The target is DNA polymerase III subunit chi from Pseudomonadota.

Target sequence: MTAPIAFYHTLGDTPASLEGVLPALLEKALKGGNRVLLITPTPARQQRLDEWLWTYAEAAFLPHGKPEDPKATAQPVLIAHAEEDLARHLDNRIPLVLAGAESVLPAITGSNVPRVLYMFTASTADVERGRTLFKQLKGQGHAMSYHQQTATGWQQKA

Starting binder sequence: DENRTDEERLAFLERELEARLPSGDFAALHDFYEKARASFSAAERKRVFAIRRGLARLYRRLRAAR

A model of the two together, with the target as the first chain:
Amino acid sequence: MTAPIAFYHTLGDTPASLEGVLPALLEKALKGGNRVLLITPTPARQQRLDEWLWTYAEAAFLPHGKPEDPKATAQPVLIAHAEEDLARHLDNRIPLVLAGAESVLPAITGSNVPRVLYMFTASTADVERGRTLFKQLKGQGHAMSYHQQTATGWQQKA
Amino acid sequence: DENRTDEERLAFLERELEARLPSGDFAALHDFYEKARASFSAAERKRVFAIRRGLARLYRRLRAAR
């Protein structure tokens, strides 16, 4: 059985614009009772997101941690980077792979996860890479969906 | 309820967050906080923010503790 894979294409074309979209998606996932493994391309992006998720809104409280934290397994959102050993953090978590971390996808899609999420920007490079990757994963037998960010949320295109 | 003052509701929120935090059930804590926060008016926002800042400080220490 192959995990379904959902592509999320943001309206912004920068890594920062993608990061700005994340809190709303994570809040929705938590309200749905889901646990998330957020996979960033680099340790620097990981650290920036860890800090950002404390400050994106004054009243918001979005629990999150990193794999090296002593209580990592208790976190509903765990922020990792692509160079880490991710296998032991996939249990009972939906992986959310950010553009730039595509190297993790073979291992993630080959694991026993309920679904995989992949987010990328409107930059030319991200769109080109996303098209290629979408065709490749569909050809490997994954159920694919494609969601375009709109002014008010997300619209499924495929 | 209609009979609770804003001060009573804020004190209750603060006590409940402090009581729930040591459990380490962060998803349940999130759910409780979000539901409680939604019950306060915009006029109460600054006071809810103060409670949230206190919660965030305690939470960050707890997530790092062995």

All structures and binding outcomes here are computed predictions, not measurements.

Q: Can a binder with the substitution R63H out-bind the starting sequence?

A: No, it is predicted to fall far short. In the binder's third helix, R63 forms salt bridges with target D50 and D69 and a hydrogen bond to the backbone of target H64. Histidine is shorter and mostly uncharged, so it probably cannot keep these links, and the candidate has no reliable modelled placement. The start remains the parent sequence, on which the next candidate is built.

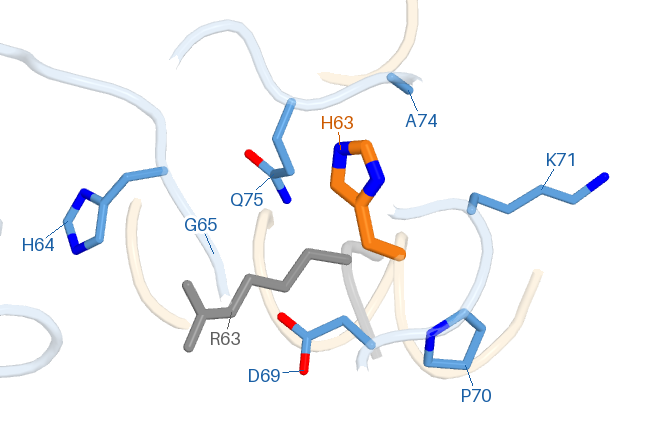
R63H, with the old side chain in gray, the new one in orange and target residues including H64, G65 and D69 in blue. The close-ups each come from a single predicted structure, whose polar contacts are dashed; a bond that most other predictions lack is treated as absent in the text.

Q: Rate F26Q, Y33F and F49Y together: helps, hurts, or neutral?

A: Hurts predicted binding badly. In the parent sequence, F26 rests against target P63, A74 and P76, Y33 hydrogen-bonds to the backbone of target A59, and F49 touches target E58 and A59. Glutamine gives up a nonpolar ring, and phenylalanine lacks tyrosine's hydroxyl. Either loss could matter, but the new arrangement is uncertain and no substitution can be singled out.

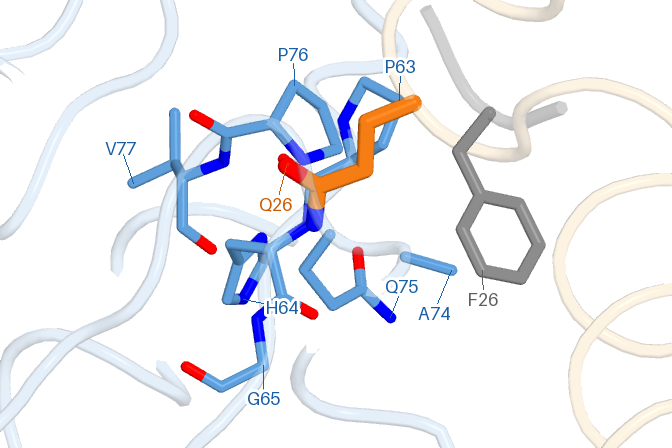
F26Q, overlaid on the parent's pose, near target P63, A74, Q75 and P76.

Q: In which direction do R52I, R60V and A64L push binding?

A: Steeply downward, by prediction. Binder R52 hydrogen-bonds to the target backbone at W54 and A60, binder R60 leans on target W54, and binder A64 grazes target P70. An isoleucine side chain cannot donate hydrogen bonds, which may contribute, though the candidate yields no dependable structure to check.

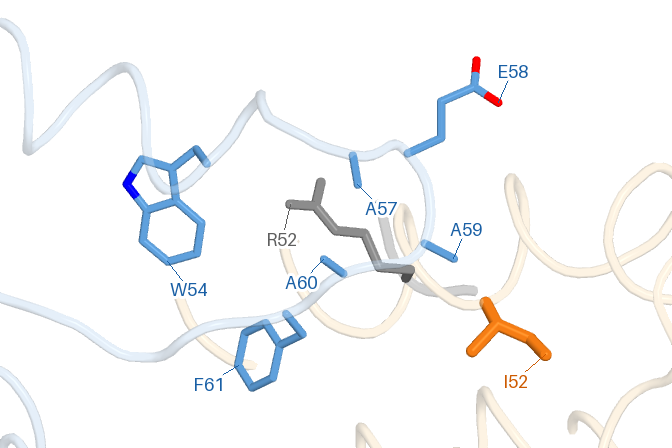
R52I, overlaid on the parent's pose, near target W54, A59 and A60.

Q: Can the candidate with R60V, R63Q and R66L out-bind the parent sequence?

A: No, its computed binding is far weaker. The binder arginines being replaced meet target W54, the acidic D50 and D69, and P70, respectively. Removing positive charge beside an acidic patch is a plausible cost, but where the replacements would sit is unresolved.

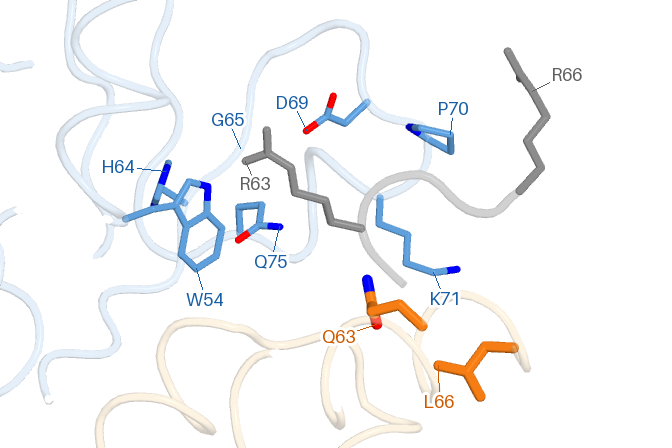
R63Q and R66L, overlaid on the parent's pose, near target H64, D69 and P70.

Q: Rate R52Y: helps, hurts, or neutral?

A: Hurts, according to the prediction, and no clear binding arrangement emerges. Binder R52 lies along target A59 and A60 while hydrogen-bonding to the target's backbone. A rigid ring with a hydroxyl probably cannot reproduce the geometry of arginine's flexible, donor-rich side chain.

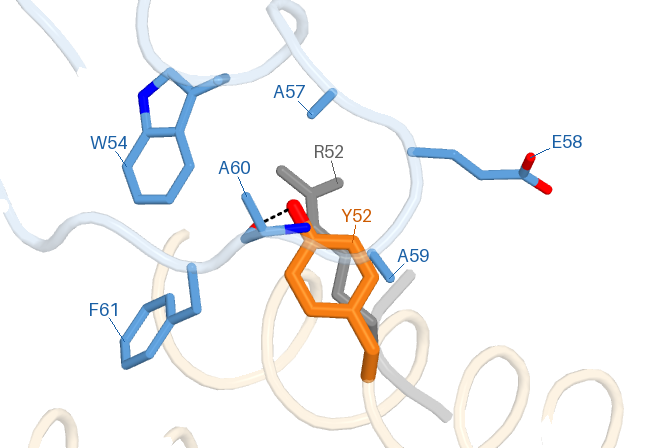
R52Y beside target W54, A59, A60 and F61.

Q: In which direction do G24I, H30W and Y59R push binding?

A: Far downward in the model. Binder G24 only brushes target A74, but binder H30 hydrogen-bonds to target E27, and binder Y59 nestles among target W54, F61 and P63. Extra bulk at position 30 or a charge among those nonpolar rings could be disruptive. With no trustworthy structure for the candidate, the effects cannot be separated.

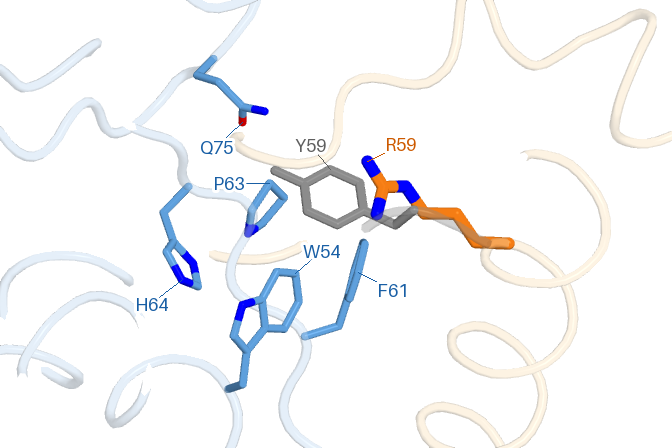
Y59R, overlaid on the parent's pose, among target W54, F61 and P63.

Q: Can the A56S candidate out-bind the parent sequence?

A: No, it is expected to fall short. Binder A56, in the third helix, sets its methyl group against target W54. Serine may offer that ring less nonpolar surface, and it favors helices less, but its own contacts cannot be assigned with confidence.

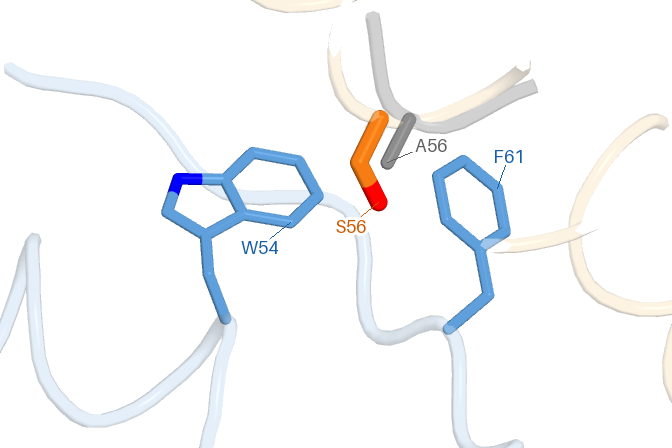
A56S beside target W54 and F61.

Q: Rate A56E: helps, hurts, or neutral?

A: Helps predicted binding. Binder E56 lies against target W54 just as alanine does, so the contacts do not explain the gain. Possibly glutamate's methylene groups cover the ring while its charge stays in water. A56E is carried forward into the parent sequence.

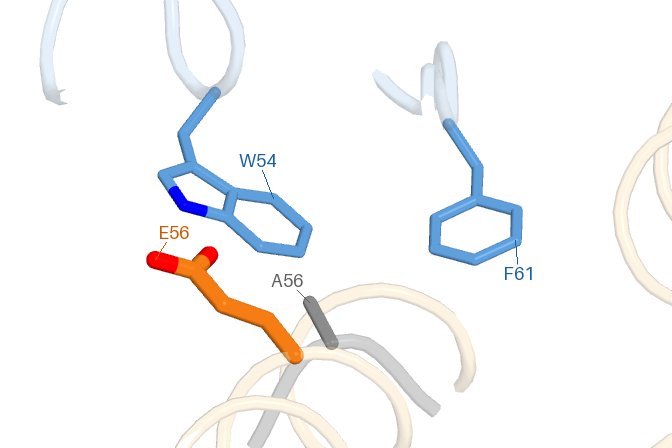
A56E beside target W54 and F61.

Q: In which direction does A64Y push binding?

A: Downward, as modelled. In the binder's tail, A64 grazes target P70, and the much larger tyrosine only skims target D69 and P70. Binder L62 also loses its contact with target K71. The ring appears to find no useful seat in this setting, and the parent sequence keeps A56E alone.

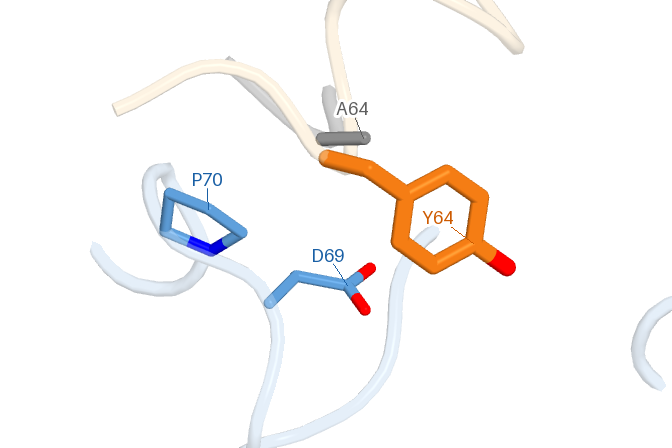
A64Y beside target D69 and P70.

Q: Can the candidate with F49E, R63H and A64Y out-bind the parent sequence?

A: Yes, it can, by a wide predicted margin. Binder H63 gives up arginine's salt bridges and hardly meets the target, while binder Y64 now hydrogen-bonds to target D50, W54 and H64. Binder E49 stays against target E58 and A59, despite sharing a negative charge with E58.

Elsewhere, binder R53 gains a salt bridge with target E58, and binder A65 gains contact with target E68 and a backbone hydrogen bond to target D69. Binder R37 loses its hydrogen bond to target A59, and binder L62 leaves target K71.

R63H and A64Y each lower predicted binding when tried singly, so one reading is that shortening residue 63 frees room for tyrosine near target D50 and H64. F49E is not tested alone, however, and the credit belongs to the set. All three join A56E in the parent sequence.

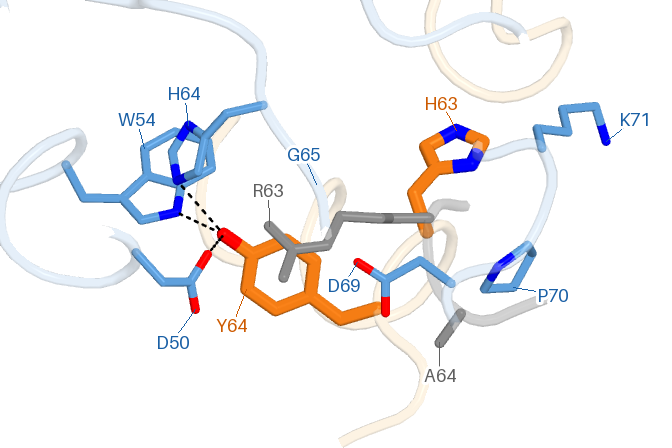
R63H and A64Y near target D50, W54, H64 and D69.

Q: Rate A65G: helps, hurts, or neutral?

A: Hurts computed binding. Binder A65 touches target E68 and bonds through its backbone to target D69, whereas glycine only brushes target D69 and P70. Binder Y64 also loses its hold on target D50 and H64, suggesting a looser tail. New contacts from binder F26, H30 and R52 do not compensate, and alanine stays.

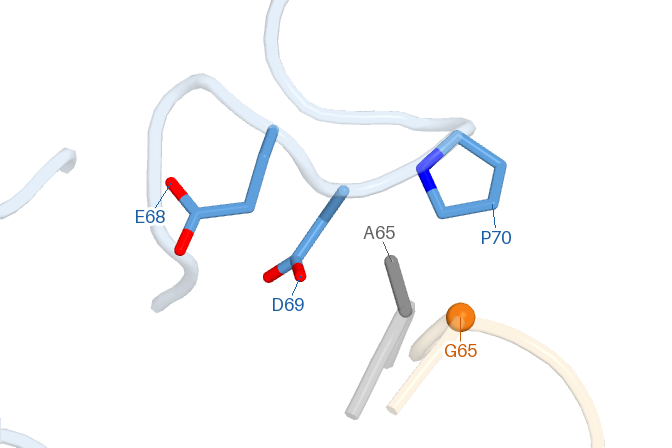
A65G beside target E68, D69 and P70.

Q: In which direction does Y59A push binding?

A: Sharply downward in the prediction, leaving no convincing complex. Binder Y59 fits against target W54, F61 and P63 and hydrogen-bonds to target Q75 and the backbone of target H64. Alanine has neither ring nor hydroxyl, so this lone substitution points to the tyrosine as an anchor.

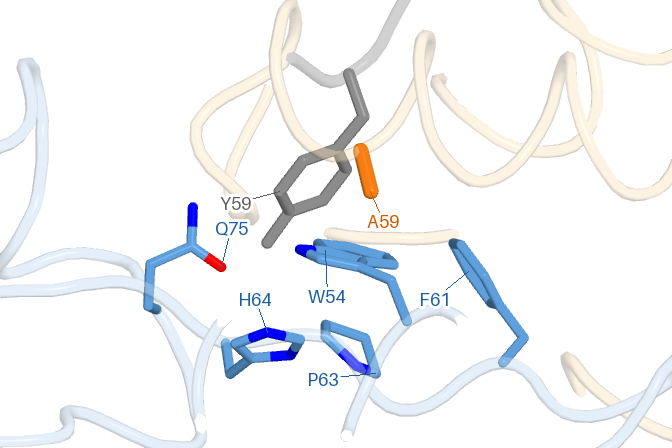
Y59A among target W54, F61, P63, H64 and Q75.

Q: Can the candidate with E34K, L55I and A65F out-bind the parent sequence?

A: No, it is predicted to fall far behind. Lysine might relieve the repulsion between binder E34 and target E27. However, isoleucine reshapes the contact of binder L55 with target F61, and phenylalanine may crowd the tail against target E68 and D69. The candidate cannot be placed reliably, so the cause stays open.

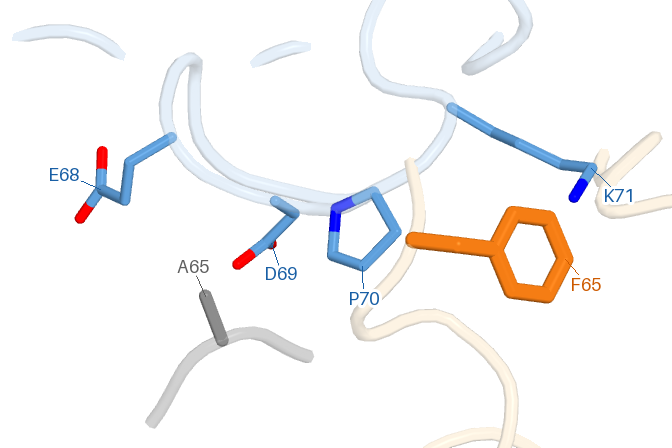
A65F, overlaid on the parent's pose, near target E68, D69 and P70.

Q: Rate E56L, Y59Q and H63Y together: helps, hurts, or neutral?

A: Hurts modelled binding severely. Binder E56 and Y59 both lie against target W54, while binder H63 is peripheral. Losing the ring at position 59 would fit the Y59A result, but the new contacts are uncertain and the other substitutions may share the blame.

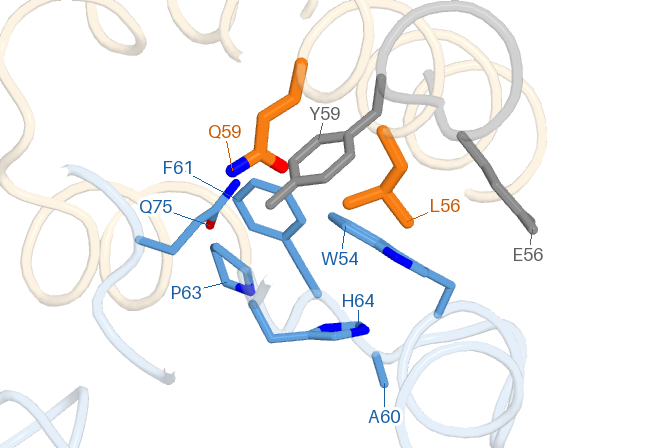
Y59Q and E56L near target W54, F61 and P63.

Q: In which direction does E56W push binding?

A: A long way downward, by computation. Tryptophan removes a like charge near target E51, yet the candidate finds no well-defined fit. Its broad, rigid ring may be too bulky for the space beside target W54, which accommodates alanine or flexible glutamate.

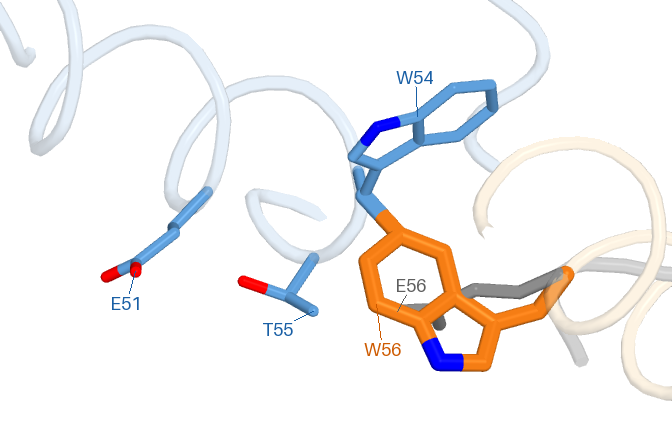
E56W beside target E51, W54 and T55.

Q: Can the candidate with P22H, L55K and Y64L out-bind the parent sequence?

A: No, its expected binding is much poorer. Binder P22 scarcely reaches target K71, but L55K brings a charge toward nonpolar target F61, and Y64L removes the hydroxyl suited to bonding with target D50, W54 and H64. Both are plausible costs, though neither is isolated and the bound geometry is unclear.

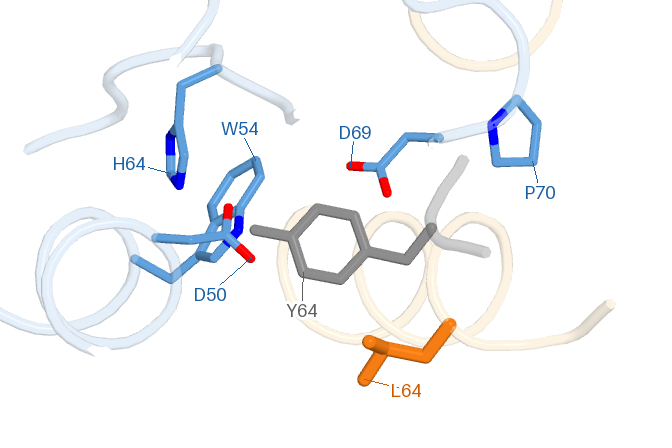
Y64L near target D50, W54 and H64.

The best design overall carries F49E, A56E, R63H and A64Y. It is predicted to bind far better than the start, through a confidently modelled interface.

Final binder sequence: DENRTDEERLAFLERELEARLPSGDFAALHDFYEKARASFSAAERKRVEAIRRGLERLYRRLHYAR

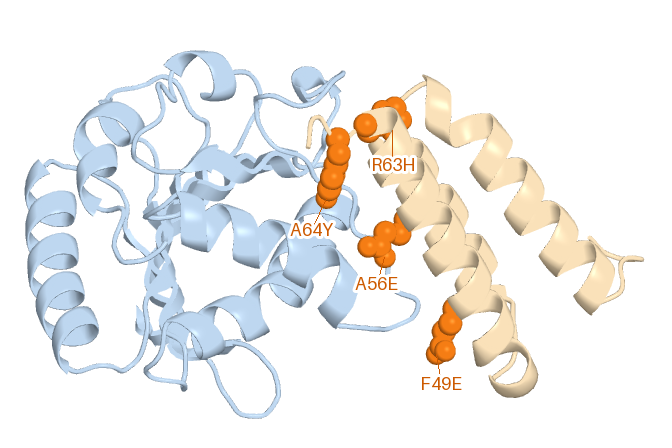
The final complex, with the target pale blue, the binder pale orange and the side chains changed by F49E, A56E, R63H and A64Y as orange spheres.

Against this target, the predictions favor covering its W54, F61 and P63 with nonpolar surface and hydrogen-bonding around that patch. Single substitutions support a tyrosine at binder position 59, an arginine at 52 to reach the target backbone, and glutamate over alanine, serine or tryptophan at 56. The binder's aromatic F26, H30 and Y33 and aliphatic L29 and L55 complete the modelled face, though none is tested alone.

Near target D50 and D69, the predictions favor binder Y64 in company with H63 and E49, and alanine over glycine at 65. In the starting context, position 63 does far better with its salt-bridging arginine than with histidine. The changes to avoid are stripping the ring from 59, replacing the arginine at 52, putting a bulky ring at 56 and loosening the tail.